# Designing a minibinder for a Vibrionales acetyltransferase

Our target is an acetyltransferase from Vibrionales.

Target sequence: MEIVQEIDVSELHHKAIEALRNQAFPDSQVSRSYFKQLPHMRALHFQGEQLVGYLGLDYRVVSVGEEIHKVLGVIDFCVDERLCCLIR

Starting binder: GEEEFIVVDVDELSDEEIAEVIEEAAKKGKIIIFKFKDGGRLIMYIDENGNVVFVVPFKNEDQIERGVKAVMKIAILYKLKNKIQ

Predicted structure:
């Protein structure tokens, strides 16, 4: 699994994410690798050359009372439904 | 009383046990806090619109990488439990 900053996401990564997204959401196909907006980072899980898992990740800073917390939010995710063999 | 959280030590659970905790939390509308032996945490819940939300608190890059790896695994487990529907 690789974590890639958005500025470093390649054209091949974009095509692989687009393909996985359209497989995962057949009724909501788009010609891009993201949902509403580009995330800050992508997490990419490959099985061989096949992209089988994808997360879109955003940095957030939140306050709880007067405390400051750093978090990553998952704003997008897709998985290949054939992954049952991978998580063994 | 009314606990809004389910707290589990995820390193002590099998993949099947993790999937069962997720399913129970979704039915009861509870927030899950997954705790790792290294002190990392992963928060999971279902929002008002039925969307699955994952949050990874972090203080350093190691917690980011481990938390994101855990989200990938847990998202896969959640999807496999729901793929028939």
């Amino acid at each position: 699994m690789e974590i890639v900053q958005e500025i470093d996401v390649s054209e091949l990564h974009h095509k692989a994410i687009e393909a996985l997204r359209n497989q995962a959401f057949p009724d909501s196909q788009v010609s891009r690798s993201y949902f509403k907006q580009l995330p800050h980072m992508r997490a990419l899980h490959f099985q061989g050359e096949q992209l089988v898992g994808y997360l879109g990740l955003d940095y957030r800073v939140v306050s709880v009372g007067e405390e400051i917390h750093k978090v990553l939010g998952v704003i997008d995710f897709c998985v290949d439904e054939r992954l049952c063999c991978l998580i063994r | 009383g009314e606990e809004e959280f389910i707290v589990v030590d995820v390193d002590e659970l099998s993949d099947e046990e993790i999937a069962e905790v997720i399913e129970e939390a979704a039915k009861k509308g509870k927030i899950i806090i997954f705790k790792f032996k290294d002190g990392g945490r992963l928060i999971m819940y279902i929002d008002e619109n039925g969307n699955v939300v994952f949050v990874v608190p972090f203080k350093n890059e190691d917690q980011i990488e481990r938390g994101v790896k855990a989200v990938m695994k847990i998202a896969i487990l959640y999807k496999l439990k729901n793929k028939i529907q």

Every structure and binding effect here is a computed prediction that only experiments could confirm.

## The fourth strand and second helix

We begin with a mutant carrying D15A, F58I, M72L and L77P. Binder F58, on the fourth strand, lies against target Y59, K70, V71 and L72. Binder M72, on the second helix, reaches target M1, A43, H45 and G53 through L55, while D15 and L77 have no lasting contacts.

The combination is predicted to be neutral, so the starting binder remains our parent sequence. I58 keeps a backbone hydrogen bond to target K70, and the leucine at 72 touches target L55 and F77. The pose shifts, and new contacts, including binder N49 with target K36, may offset the losses.

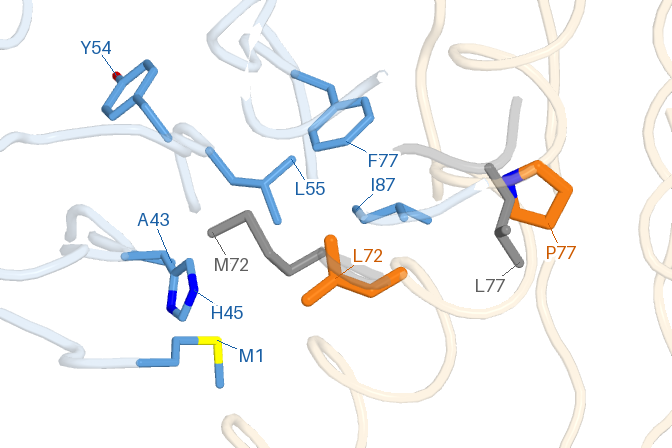
M72L and L77P near target M1, L55 and F77, with old side chains gray, new ones orange and target residues blue. Dashes in these pictures mark polar contacts in a single prediction; some don't hold up in repeat predictions, and the text doesn't count them.

Next come F58Y and K79P. F58 covers the target patch around L72, and binder K79 rests on target F77 and V79. Predicted affinity falls. Tyrosine preserves the contacts at 58, but P79 loses its hold on the target. Proline may also disturb the helix, since it cannot donate a backbone hydrogen bond.

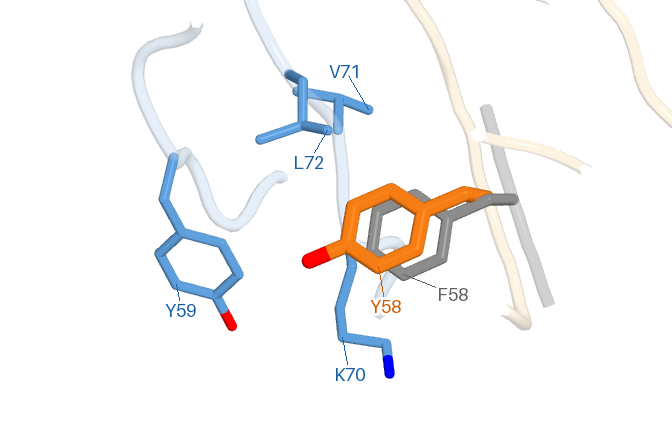
F58Y beside target Y59, K70, V71 and L72.

Now consider F54N, F58I, K59M and K83F. Binder F54 packs against target V74 and F77, F58 sits by target L72, and the lysines only graze target K70 and E81. This set is predicted to be strongly deleterious, and no reliable complex emerges. Because F58I appeared in a neutral mutant, suspicion falls on exchanging F54's hydrophobic ring for a small polar amide, though that mutation is not isolated.

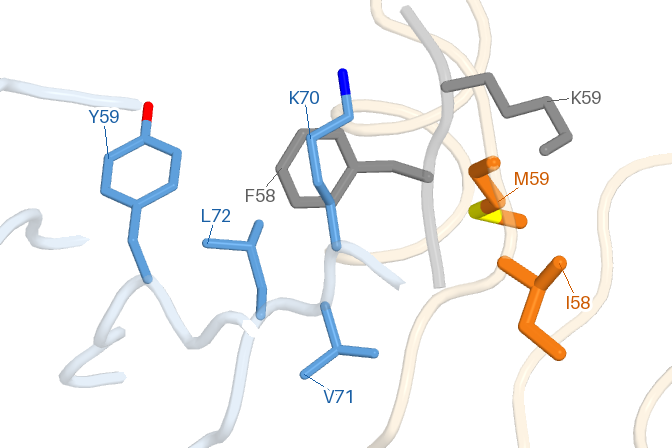
F58I and K59M laid onto the parent's pose, near target Y59, K70, V71 and L72.

What about F58M with I76M? These replace the ring beside target Y59 and an isoleucine touching target V79 and L83. The pair is predicted to be deleterious. M58 keeps the same neighbors, M76 trades target L83 for I87, and binder K79 leaves target F77. Flexible methionines may fit less snugly than the stiffer originals.

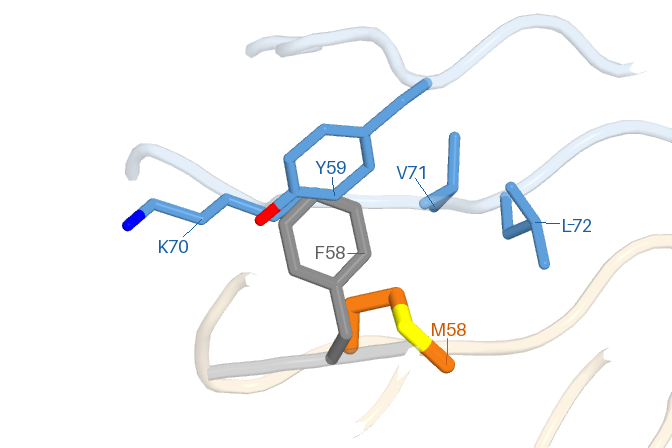
F58M against target Y59, K70, V71 and L72.

Along the helix, we try E65G, V68A, M72N and L80I. Binder E65 touches target I3, V68 meets target M1, I3 and L57, M72 spans the surface around target L55, and L80 contacts target C84. Predicted affinity drops sharply, and the binder's placement becomes uncertain. Together these mutations remove much of the helix's hydrophobic face, a likely cause.

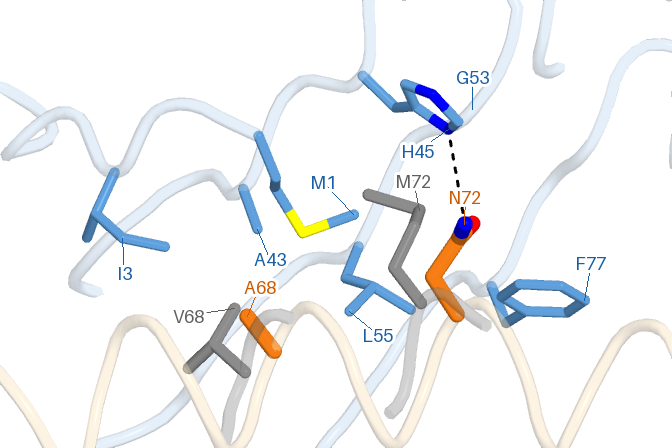
M72N and V68A with target M1, I3, H45, L55 and F77.

V56I and V71I each add one carbon. Binder V56 makes a backbone hydrogen bond to target L72, and binder V71 contacts target L55 and V74. Here predicted affinity falls. I56 keeps the bond, while I71 exchanges target V74 for F77, which binder K79 no longer reaches. Crowding at 71 is one possible explanation.

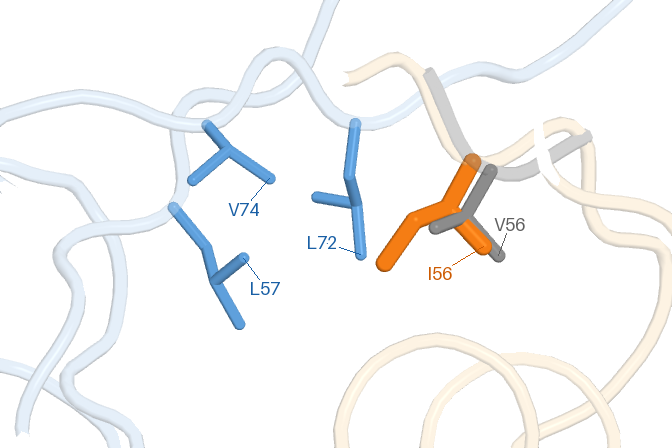
V56I near target L57, L72 and V74.

## The strand's end and its neighbors

We turn to P57I and E61D. Binder P57 leans on target V71, and E61, early in the helix, has no stable partner. Predicted affinity rises, and both mutations enter the parent sequence.

I57 only brushes target H69, K70 and V71, but D61 forms a salt bridge with target K70, and binder V56 now packs against target L72. The shorter acid may position its charge better, and removing proline may relax the strand. We cannot separate their contributions.

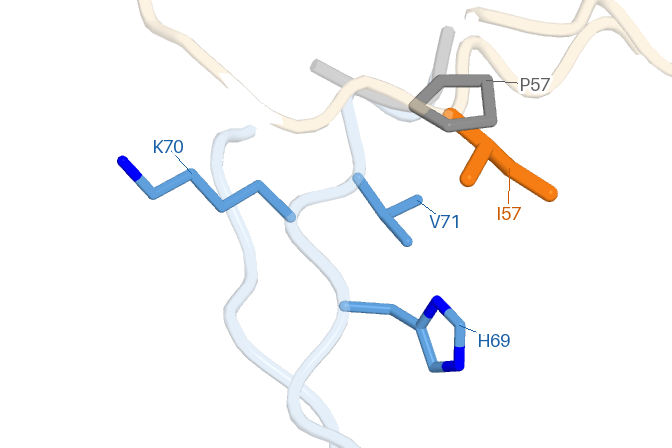
P57I alongside target H69, K70 and V71.

On this new parent, F54Y alters the ring touching target V74 and F77, and K69D reverses a charge beside target M1. The pair is predicted to be neutral. Y54 retains its packing and backbone bond with target V74 but loses F77, while D69 still touches M1. The charge at 69 seems to matter little here.

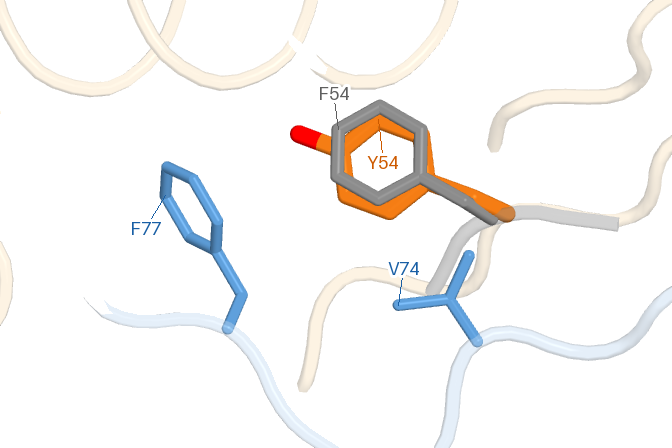
F54Y beside target V74 and F77.

Suppose we combine F54Y with I57V, F58K and D61S. Besides F54's packing, these affect I57's light touch on target V71, F58's contacts around target L72 and D61's salt bridge. Predicted affinity plunges, leaving no dependable binding pose. A plausible reason is that lysine brings positive charge to a largely hydrophobic site next to target K70, just as the nearby acid disappears.

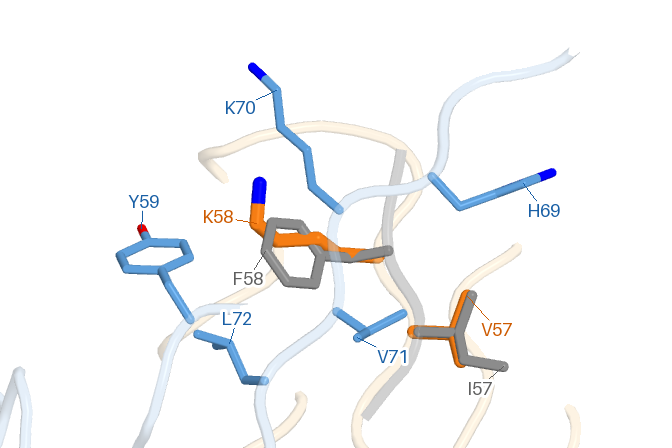
F58K and I57V with target Y59 and H69 through L72.

## The helix face and the paired strands

Further along the helix are A75G and I76L. Binder A75 contacts target F77, and I76 now meets target V79, C84 and I87. Predicted affinity holds about steady, so we keep the parent. G75 scarcely reaches F77, while L76 retains isoleucine's partners and adds target L83. A similarly sized hydrophobic residue apparently serves at 76.

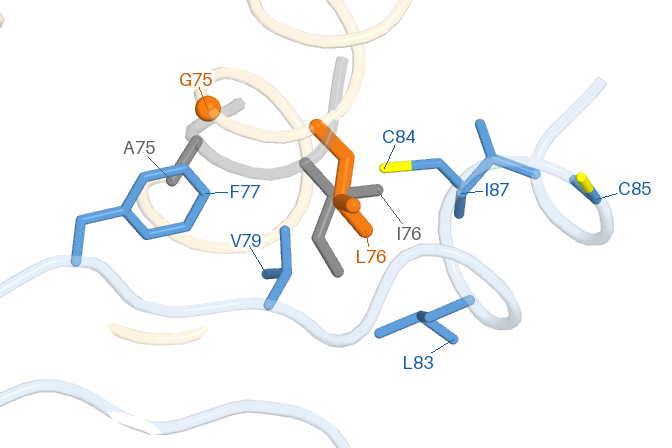
I76L and A75G near target F77, V79, L83, C84 and I87.

F58Y returns, this time with K69Y, changing the ring beside target Y59 and the lysine on target M1. The mutant is predicted to be highly deleterious. Y69 gains target L86 and I87, but Y58 loses Y59 and the binder's D61 salt bridge breaks. Both F58Y mutants have lower predicted affinity, hinting that the hydroxyl fits poorly, although each has a second mutation.

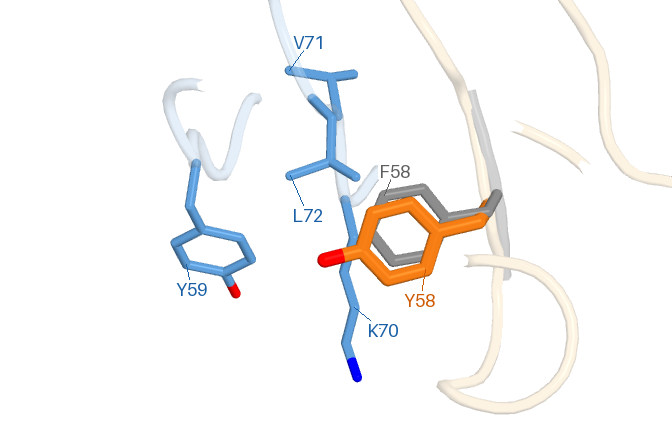
F58Y with target Y59, K70, V71 and L72.

Take V56M and E65V, at binder residues touching target L72 and I3, respectively. Predicted affinity falls steeply. Yet both new residues keep the same partners, and the backbone bond at 56 survives, so the contacts do not explain this result.

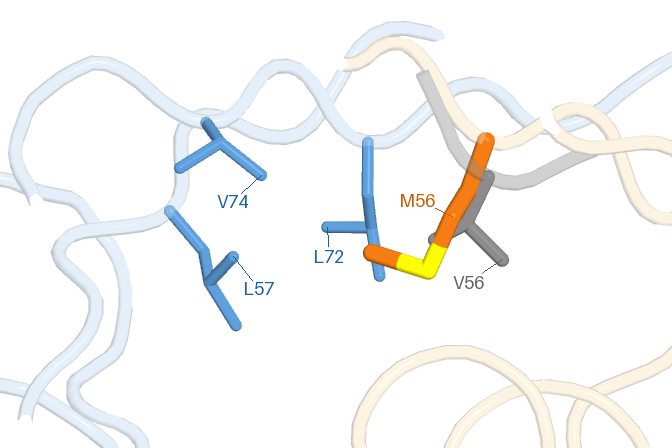
V56M near target L57, L72 and V74.

E65L again changes the neighbor of target I3, and M72G accompanies it, replacing the methionine that stretches across target M1, H45 and L55. These mutations are predicted to be deleterious. L65 still touches I3, but G72 barely reaches target F77, and the pose shifts. Glycine probably leaves a gap that methionine, or leucine in our first mutant, could at least partly fill.

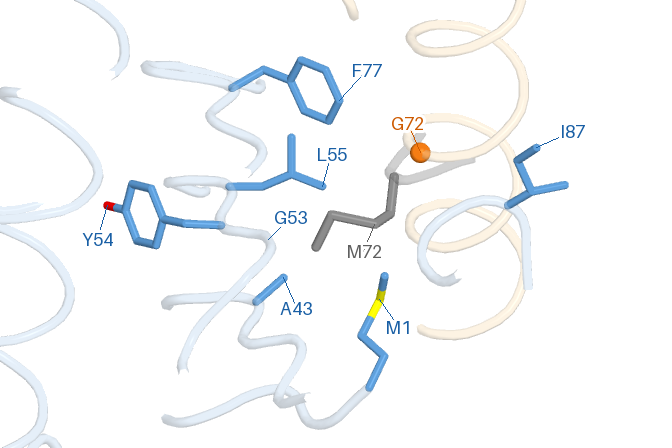
M72G facing target M1, A43, Y54, L55 and F77.

With V56D and I76D, we put acids where the binder contacts target L72 and the V79, C84 and I87 cluster. The predicted loss of affinity is large. D56 keeps only its backbone bond, and D76 merely skims C84. Charged groups are costly to strip of water, and these nonpolar neighbors likely offer little in return.

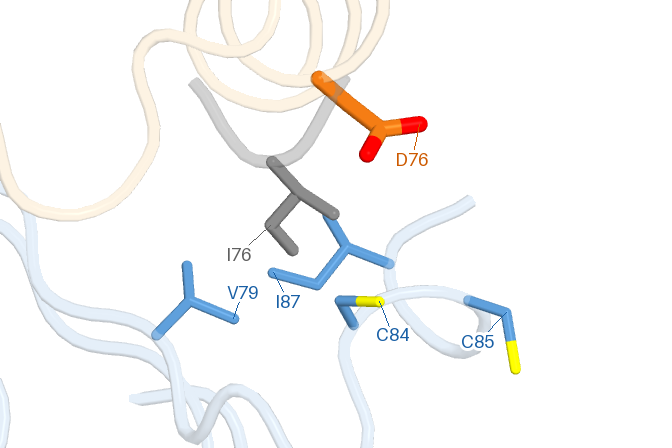
I76D near target V79, C84, C85 and I87.

F58Q and I64W move the aromatic ring from strand to helix. In the parent, F58 covers target Y59 and K70 through L72, and I64 also touches L72. Predicted affinity declines sharply. Q58 retains just the backbone bond, while W64 takes over F58's partners. Reaching the same residues from another direction apparently does not reproduce the fit.

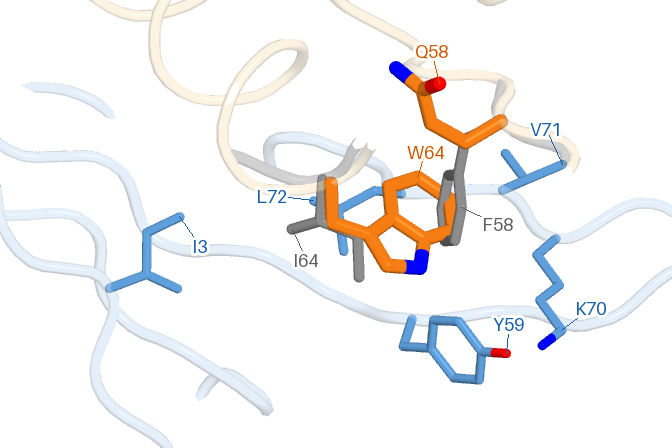
I64W and F58Q with target I3, Y59, K70, V71 and L72.

V56A and I64V both shrink binder side chains that touch target L72. This pair is predicted to be deleterious. A56 still contacts L72, but V64 moves to target Y59, and binder F58 loses its packing against target K70 and V71. The original residues may help brace that ring.

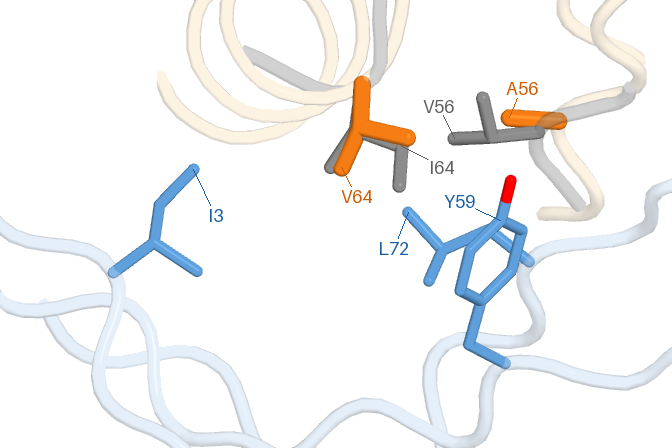
V56A and I64V near target I3, Y59 and L72.

## Around target F77

Now we combine L42I, F54W, V56I and A75G. Binder L42 has no lasting target contact, F54 touches target V74 and F77, V56 touches target L72, and A75 touches target F77. The set is predicted to be beneficial and becomes the parent sequence.

W54 and I56 retain their partners and backbone bonds, I42 stays off the interface, and G75 hardly touches F77. Binder V71 and M72 now reach target F77. Perhaps glycine makes room for the larger ring and tighter packing. V56I and A75G appeared earlier without a predicted gain, so context may matter, and no single mutation gets the credit.

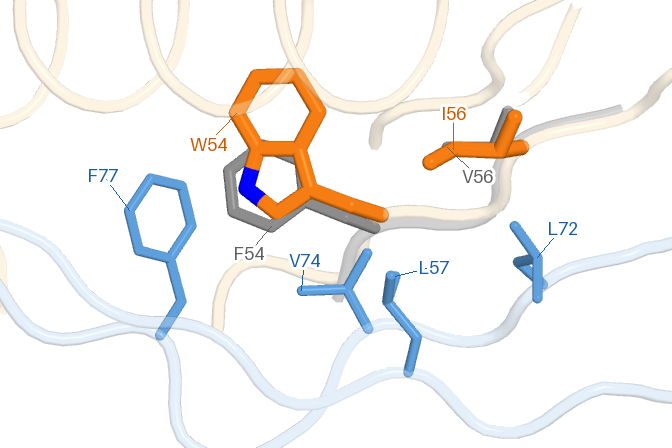
F54W and V56I against target L57, L72, V74 and F77.

Our next mutant carries W54V, E65W, V68L and I76F. Binder W54 contacts target V74 and F77, E65 contacts target I3, V68 sits among target M1, I3 and L57, and I76 meets target V79. Predicted affinity falls a long way.

L68 keeps its neighbors, W65 switches to target M1, and F76 adds target H45, V52 and I87. However, binder V54, M72 and K79 all lose target F77. Shrinking the strand residue while enlarging the helix face may pry this packing apart.

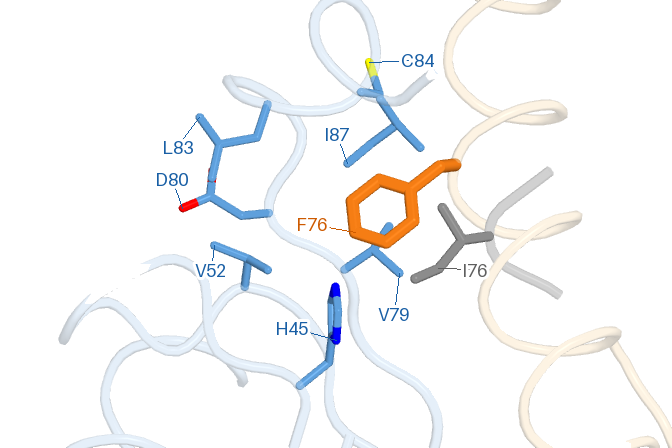
I76F among target H45, V52, V79, L83, C84 and I87.

Then come A19L, in the binder's first helix, and L77R, in its second. Neither original residue has a stable target contact. Predicted affinity rises, and we carry both forward. The new residues also lack such contacts, but binder K59 gains a backbone hydrogen bond to target K70, and I76 reaches target F77. Any effect is presumably indirect, and the contacts do not reveal its origin.

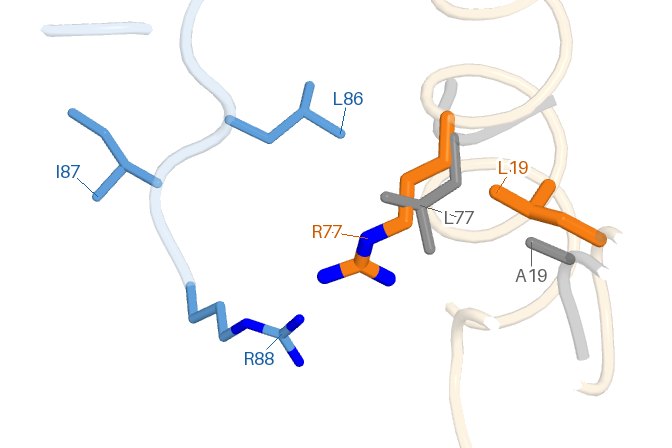
L77R and A19L, with target L86, I87 and R88.

## What the target wants

That mutant is our best design, with predicted affinity far above the start and a confidently modelled interface. It carries A19L, L42I, F54W, V56I, P57I, E61D, A75G and L77R.

Final binder: GEEEFIVVDVDELSDEEILEVIEEAAKKGKIIIFKFKDGGRIIMYIDENGNVVWVIIFKNDDQIERGVKAVMKIGIRYKLKNKIQ

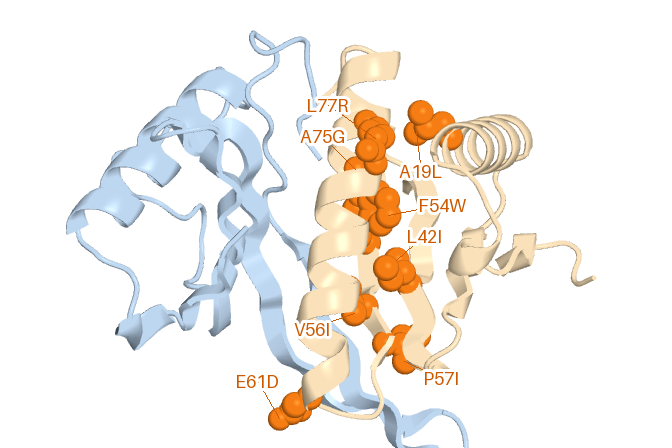
The final complex, with the target pale blue, the binder pale orange and mutated side chains as orange spheres.

The predictions favor a binder strand whose positions 54, 56 and 58 form backbone hydrogen bonds with target V74, L72 and K70. They favor an aromatic residue at 54, tryptophan in our best design, valine or isoleucine at 56, and phenylalanine at 58, supported by isoleucine at 64. Aspartate at 61 can pair with target K70, although that bridge is not a steady contact in the final model.

On the binder's helix, they favor valine at 68 and 71, methionine at 72, a small residue at 75, isoleucine or leucine at 76, and lysine at 79. These cover target M1, I3, L55, F77 and V79. Binder E65 is worth keeping, since every mutant replacing it has lower predicted affinity.

Because the mutations always come in groups, the cautions are inferences. The predictions argue against polar or charged side chains at binder 56, 58, 72 and 76, small ones at 54 and 72, and proline at 79. They also discourage adding bulk to the helix face at the expense of packing around target F77.